Target, the uncharacterized protein sll0720 from Synechocystis sp.: MTADKYTVAINENALKILGEIVFLMGASQNFAKYPVSFIINYLLPSIYLNQYRIYRTVKDNKPIGFACWAFINDQVEKELIENDINLSVEERNSGENIYVLYFIAPFGHAKQIVHDLKNNIFPNKIVKGLRLDKDGKKVLRVATYYC

Starting minibinder: MKKYKVILKAVLGDMTVEELEDKFYEKFPGFDEMRINLDNQVFFDVKEDGIEAEIYAEYDEDMIVEEIEAESDDEEDLKKIVSFLSKLGFKPKN

Backbone model:
């Protein structure tokens, strides 16, 4: 595996976002155990592309959610569905199929975030996501949302 | 957000999120789905003629649905959703 094809340059804003993502993942018992390489190889490319949104409370500026996405062409979509591949920076901006790749909302704000994605980020678009088996090895379903 | 809300718990704990999805496709074939894939949660938006409701479900590491929250601005729509979920083995909390 060549982690270098998924590693991008990090600036001060990306470091702040990574810290907030660590906080969010730490709030989930299952994902607090994930390796740091997951964040770098799977989340950071979409952060680099500005294909993400982090959600914070107004009162305390506390991170409460994160979602990131990719815009992929039909060939990349086919490979993603069939093989659950990690997408390179180039693949994440290769076409017009919108995939929400990772979505975390550990404090009960999923509904507000879905409404933001639906009404403000992707109005009138079709957004897709993968449903994996419990081991994370096989794509079982493509979930679809008509925004 | 919505006016009316019900929280339901699984009675037997034997329905997977995939089985729940299949039941929603069967009953509400035009429903929308969004995955909160890093927290084992799923959001369904029912927008069928005559019924509008949002359903939020949590499942465990074995993909078993444990709790469902259903919301609607229309009390009768919510009752229909609750009736549907009750037939699937979920019981409203008081």
């Amino acid at each position: 595996m060549t982690a270098d094809k998924y590693t991008v340059a990090i600036n001060e804003n990306a470091l702040k976002i990574l810290g907030e993502i660590v906080f969010l993942m730490g709030a989930s018992q299952n994902f607090a155990k994930y390796p740091v390489s997951f964040i770098i190889n799977y989340l950071l490319p979409s952060i680099y592309l500005n294909q993400y949104r982090i959600y914070r409370t107004v009162k305390d500026n506390k991170p409460i959610g994160f979602a990131c996405w990719a815009f992929i062409n039909d060939q990349v979509e086919k490979e993603l569905i069939e093989n659950d591949i990690n997408l390179s920076v180039e693949e994440r901006n290769s076409g017009e199929n919108i995939y929400v790749l990772y979505f975390i909302a550990p404090f009960g704000h999923a509904k507000q975030i879905v409404h933001d994605l639906k009404n403000n980020i992707f109005p009138n678009k079709i957004v897709k996501g993968l449903r994996l088996d419990k081991d994370g090895k096989k794509v079982l379903r493509v979930a679809t949302y008509y925004c | 957000m919505k006016k009316y809300k019900v929280i339901l718990k699984a009675v037997l704990g034997d329905m997977t999120v995939e089985e729940l999805e299949d039941k929603f496709y069967e009953k509400f074939p035009g429903f929308d789905e969004m995955r909160i894939n890093l927290d084992n949660q799923v959001f369904f938006d029912v927008k069928e003629d005559g019924i509008e409701a949002e359903i939020y479900a949590e499942y465990d590491e074995d993909m078993i649905v444990e709790e469902i929250e259903a919301e609607s601005d229309d009390e009768e729509d919510l009752k229909k959703i609750v009736s549907f979920l009750s037939k699937l083995g979920f019981k409203p909390k008081n």

All structures and outcomes were computed, not measured, with variants ranked by a structure prediction model's score for the interface.

## Variant 1: Y25Q, N37F, M63F

The binder replacements Y25Q, N37F and M63F together ranked far worse than the starting design, which remained the working design. Y25 had rested against target R141 and M63 against target K134, while N37, in a loop, had hydrogen-bonded to the backbone of target L101 and F103. A phenyl ring cannot form such bonds, but the variant could not be placed reliably on the target, so the cause stayed uncertain.

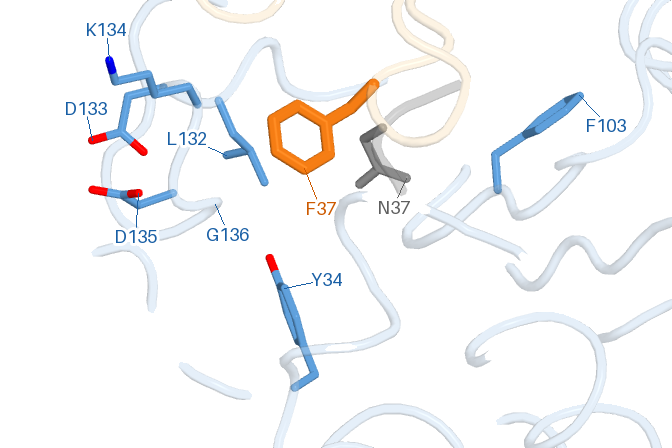
N37F near target Y34, F103 and L132 to G136, with the old side chain gray, the new one orange and target residues blue. The close-ups each come from a single predicted structure, whose polar contacts are dashed; the description keeps to bonds found in a majority of the models.

## Variant 2: D32S

D32S, in the binder's second strand, was predicted to be strongly beneficial and entered the working design. Serine kept the contact with target Y145 and the hydrogen bond to the backbone of target Y146, but no longer pressed against Y146. Binder M34 also reached target V100. A smaller, uncharged side chain may have let the strand settle more comfortably while preserving its polar anchor.

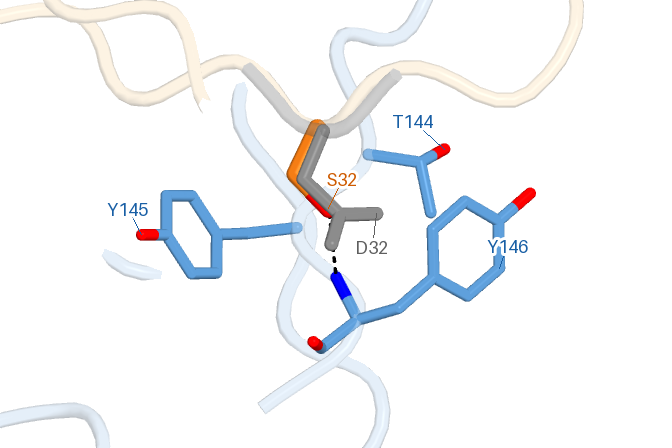
D32S beside target T144, Y145 and Y146.

## Variant 3: F43Y, Y56L

F43Y and Y56L ranked slightly better, and both were carried forward. On the binder's third strand, Y43 met target K111, V114 and Y145, as phenylalanine had. On the fourth, L56 retained the contact with target A110 and added K111, which also formed a salt bridge with binder E69. A better fit against this target helix was plausible, though neither replacement was tested alone.

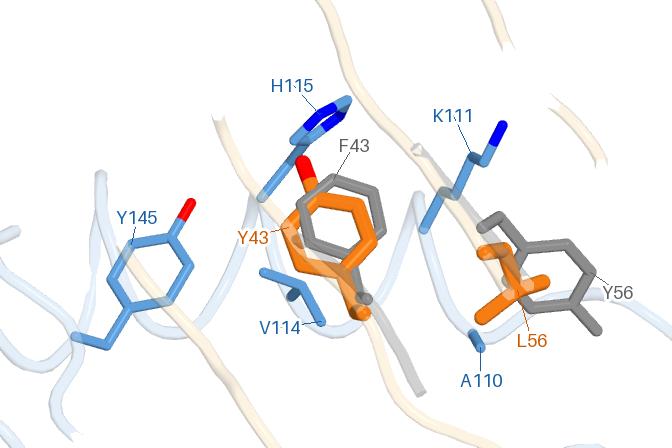
F43Y and Y56L with target A110, K111, V114, H115 and Y145.

## Variant 4: S32L, E61Q

Combining S32L with E61Q was predicted to be strongly deleterious, and neither was kept. Leucine lay against target Y145 and Y146 but lacked serine's hydrogen bond. The backbone bond from binder E33 moved from target T144 to Y145, and binder E21 lost its salt bridge to target R141. Q61 added a hydrogen bond to target N30. The changed pairing suggested that bulk at position 32 had displaced the strand, although Q61 could have contributed to the decline.

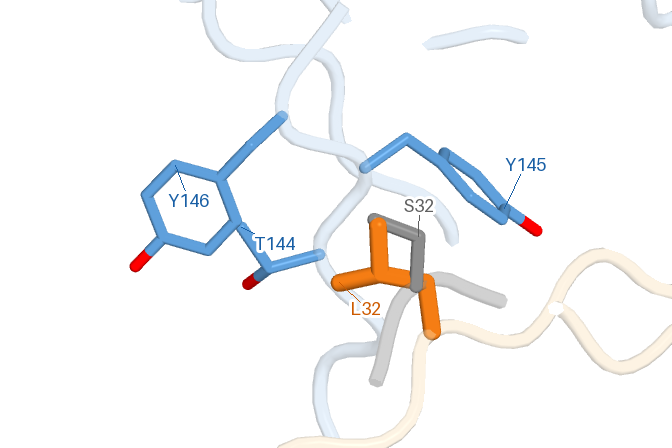
S32L beside target T144, Y145 and Y146.

## Variant 5: I36G

I36G alone ranked far worse than the working design and was dropped. This second-strand isoleucine had nestled against target F103, I104 and A110, whereas glycine offered only a backbone hydrogen bond to F103. The links from binder N37 to target L101 and from binder E21 to target R141 also disappeared. Despite new contacts from the adjoining loop, removing the side chain probably left a hydrophobic patch uncovered and loosened the strand.

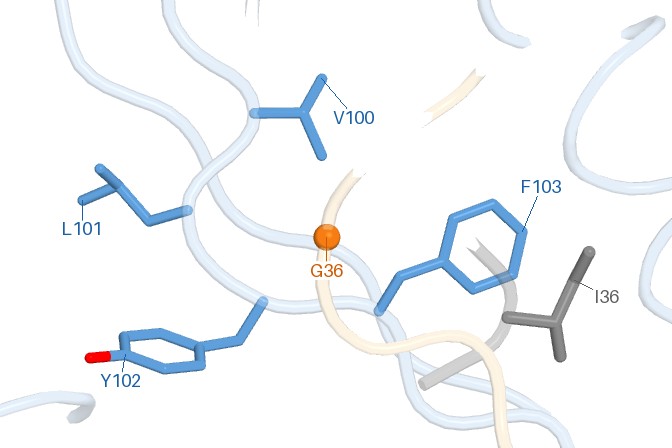
I36G with target V100, L101, Y102 and F103, the old binder laid onto the new pose.

## Variant 6: M34L, L56I

The variant carrying M34L and L56I was inferior by the score and was set aside. At binder position 34, leucine kept target F103 and V114 and touched V100, but gave up L117 and Y145. I56 held target K111 while losing A110. Both replacements preserved hydrophobic character, so shape was the likelier problem: leucine has less reach than methionine, and isoleucine branches closer to the backbone than leucine. Their separate effects were unresolved.

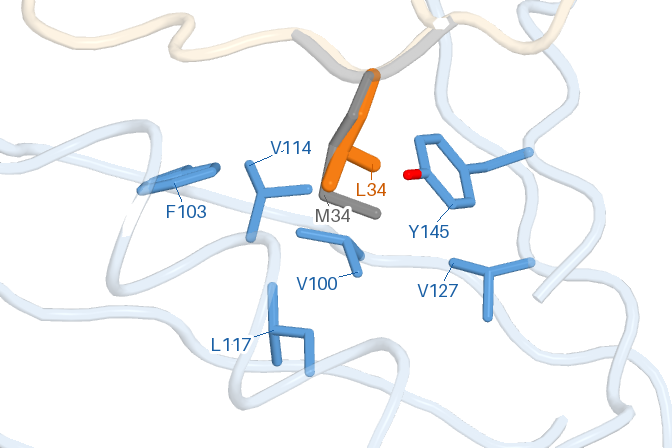
M34L among target V100, F103, V114, L117, V127 and Y145.

## Variant 7: I36M, L38F, E61S

Together, I36M, L38F and E61S were predicted to be deleterious, leaving the working design unchanged. M36 retained target F103 and A110 but lost I104. In the following loop, the new phenylalanine engaged target N30 and Y34, abandoning target F38 and I104 and the backbone pairing with F103. S61 left target N30 and only grazed K134. New hydrogen bonds around target N30 apparently did not make up for the losses at F103 and I104, though no single replacement could be blamed.

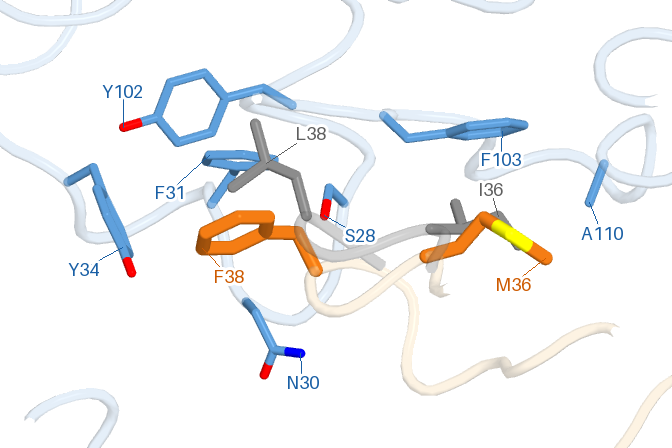
L38F and I36M with target S28, N30, F31, Y34, Y102, F103 and A110.

## Variant 8: Q41Y, E61H

Q41Y with E61H ranked worse and was not retained. Q41, on the binder's third strand, had hydrogen-bonded to the backbone of target A105, while tyrosine found no lasting partner. H61 touched target Q29 and hydrogen-bonded to N30. Binder I36 also lost target I104, and binder N37 lost its backbone pairing with target F103, suggesting that the pair disturbed the fit along that target strand.

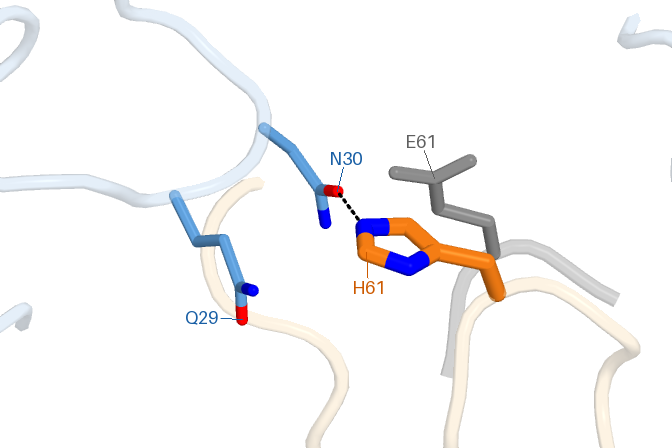
E61H beside target Q29 and N30.

## Variant 9: S32Y, I36Y

With S32Y and I36Y, the binder was far inferior by the score, and both were discarded. The prediction gave no trustworthy arrangement of the complex from which to read new contacts. S32 had bonded to the backbone of target Y146, and I36 had fitted against target F103, I104 and A110. A large aromatic ring may have crowded either site.

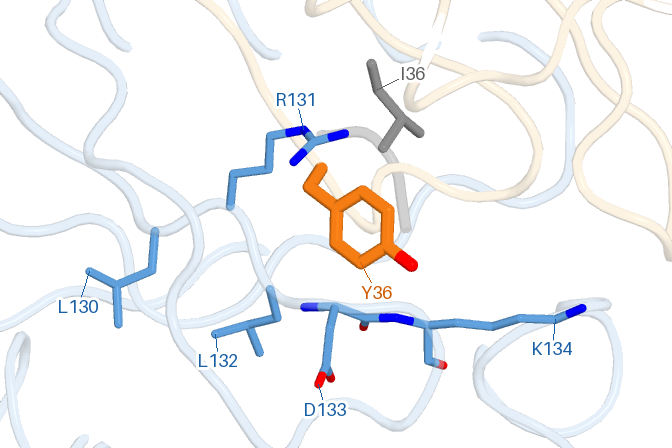
I36Y with target L130 to K134, the old binder laid onto the new pose.

## Variant 10: Y25D, F31H, D45E

The binder replacements Y25D, F31H and D45E were predicted to be slightly beneficial, and all joined the working design. In the first helix, D25 exchanged tyrosine's packing against target R141 for a salt bridge. That arginine also gained binder E33 as a partner while losing binder D22. H31 remained peripheral, and E45 reproduced aspartate's salt bridge to target K118 and hydrogen bond to Y145. Rearranged charge pairing around R141 might explain the small gain, but the replacements were not separated.

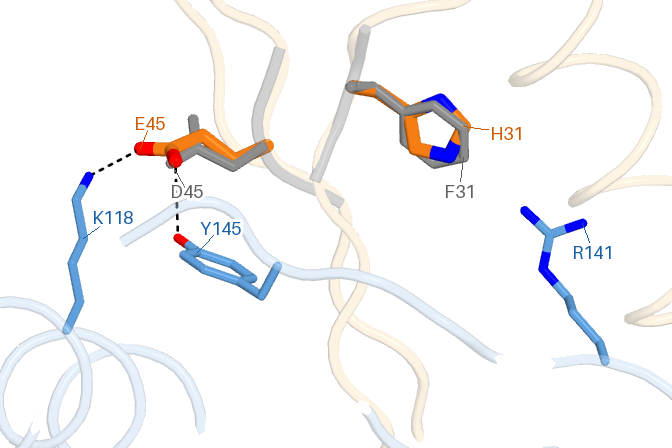
D45E and F31H with target K118, R141 and Y145.

## Variant 11: R35P

R35P ranked slightly better and was adopted. In the binder's second strand, arginine had touched target R131 and A143, bringing its positive charge close to that of R131. Proline kept both contacts and added target G129 and L130, while binder N37 gained a hydrogen bond to the L130 backbone. Binder D62 lost its salt bridge to target K134. Proline often disrupts strands, but here relief of repulsion and compact packing seemed to outweigh the costs.

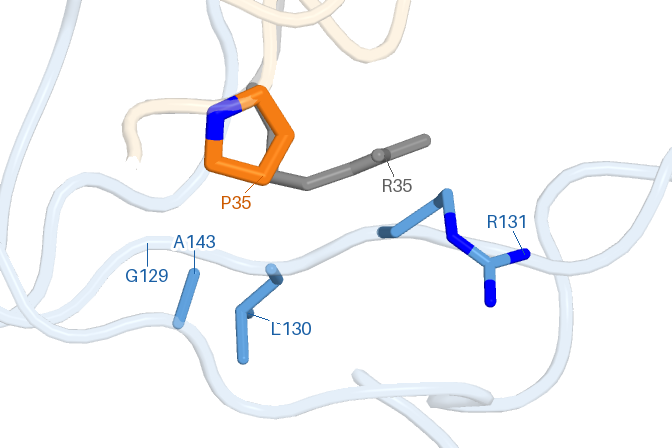
R35P against target G129, L130, R131 and A143.

## Variant 12: S32I, N40D

S32I and N40D gave a variant inferior to the working design by the score, so neither was kept. Like leucine before it, I32 contacted target Y145 and Y146 without serine's hydrogen bond. Binder N40 had only brushed target N30, whereas D40 hydrogen-bonded to it and touched target F31. However, binder L38 and D39 lost their bonds to target S28. Either the missing strand anchor or the altered loop could have accounted for the decline.

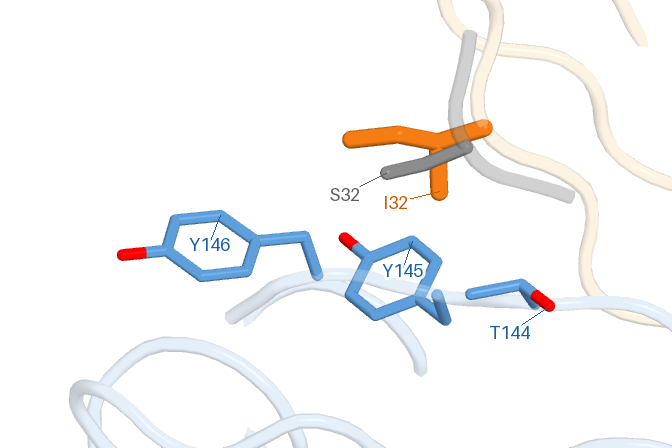
S32I beside target T144, Y145 and Y146.

## Variant 13: M34W

M34W was predicted to be neutral, and methionine stayed. Tryptophan preserved the contacts with target V100, F103, V114 and Y145 and extended to L117, K118, V127 and C147. The modelled pocket thus had room for a much larger hydrophobic group, but the contacts did not explain why filling it brought no gain.

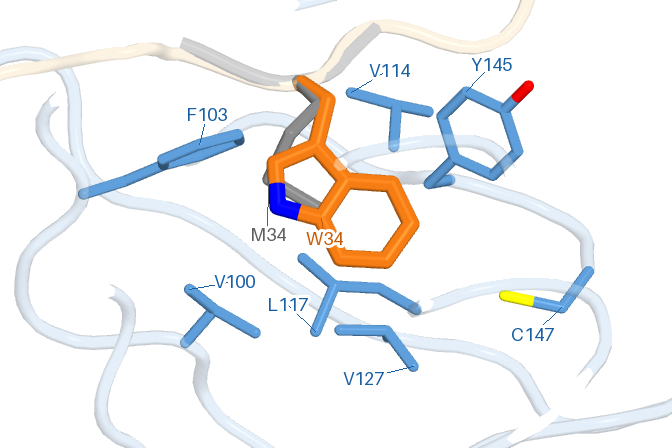
M34W among target V100, F103, V114, L117, V127, Y145 and C147.

## Variant 14: H31I

H31I ranked about level with the working design and was not carried forward. In this binder loop, histidine had skimmed target R141, T144 and Y146, and isoleucine skimmed only the latter two. Neither engaged the target closely, which probably explained the indifference to their chemistry.

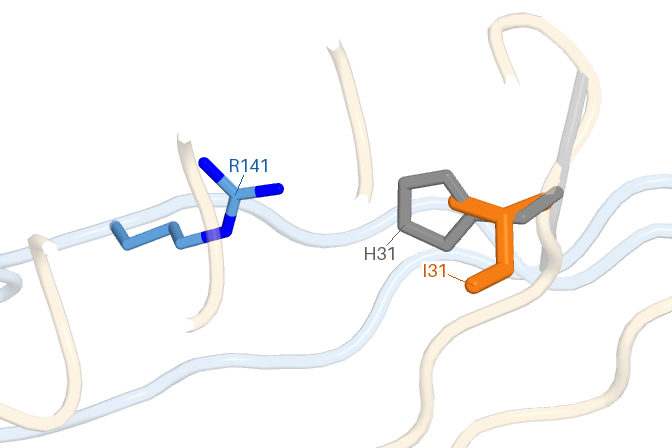
H31I near target R141.

## Final design

Variant 11 was the best overall and ranked far better than the start. It carried Y25D, F31H, D32S, R35P, F43Y, D45E and Y56L.

Final sequence: MKKYKVILKAVLGDMTVEELEDKFDEKFPGHSEMPINLDNQVYFEVKEDGIEAEILAEYDEDMIVEEIEAESDDEEDLKKIVSFLSKLGFKPKN

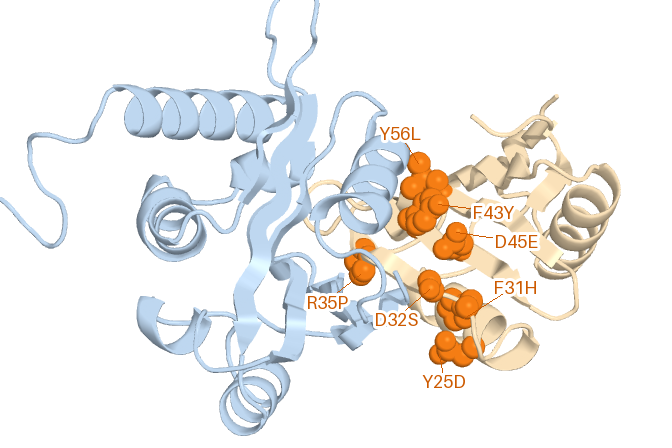
The final complex, with the target pale blue, the binder pale orange and side chains that differ from the start as orange spheres.

## What the predictions favored

The predictions favored an interface built on the binder's second strand and the following loop. Position 32 did best with a small, neutral side chain that could hydrogen-bond to the backbone of target Y146. Serine there gave the only large gain, and every variant with a bulky residue there ranked lower, although each carried another replacement. Position 34 suited a long-reaching hydrophobic group, methionine or tryptophan, against target F103, V114 and Y145. Proline slightly outranked arginine at position 35, beside target R131. The best designs kept aliphatic I36 and L38 around target Y102 to I104, with polar N37 and Q41 bonding to the target backbone.

Around this core, the favored design set acidic side chains opposite positive charges: binder E21, D25 and E33 at target R141, binder E45 at target K118, and binder E69 and E71 at target K111. Binder Y43 and L56 covered the target helix around A110 to V114. These were features of the best model rather than individually tested requirements.

The predictions argued against glycine at binder position 36 and, less directly, against bulk at 32 and aromatic replacements at 36, 37, 38 and 41. Extra contacts alone did not ensure a better rank, particularly when existing hydrogen bonds to the target backbone were lost.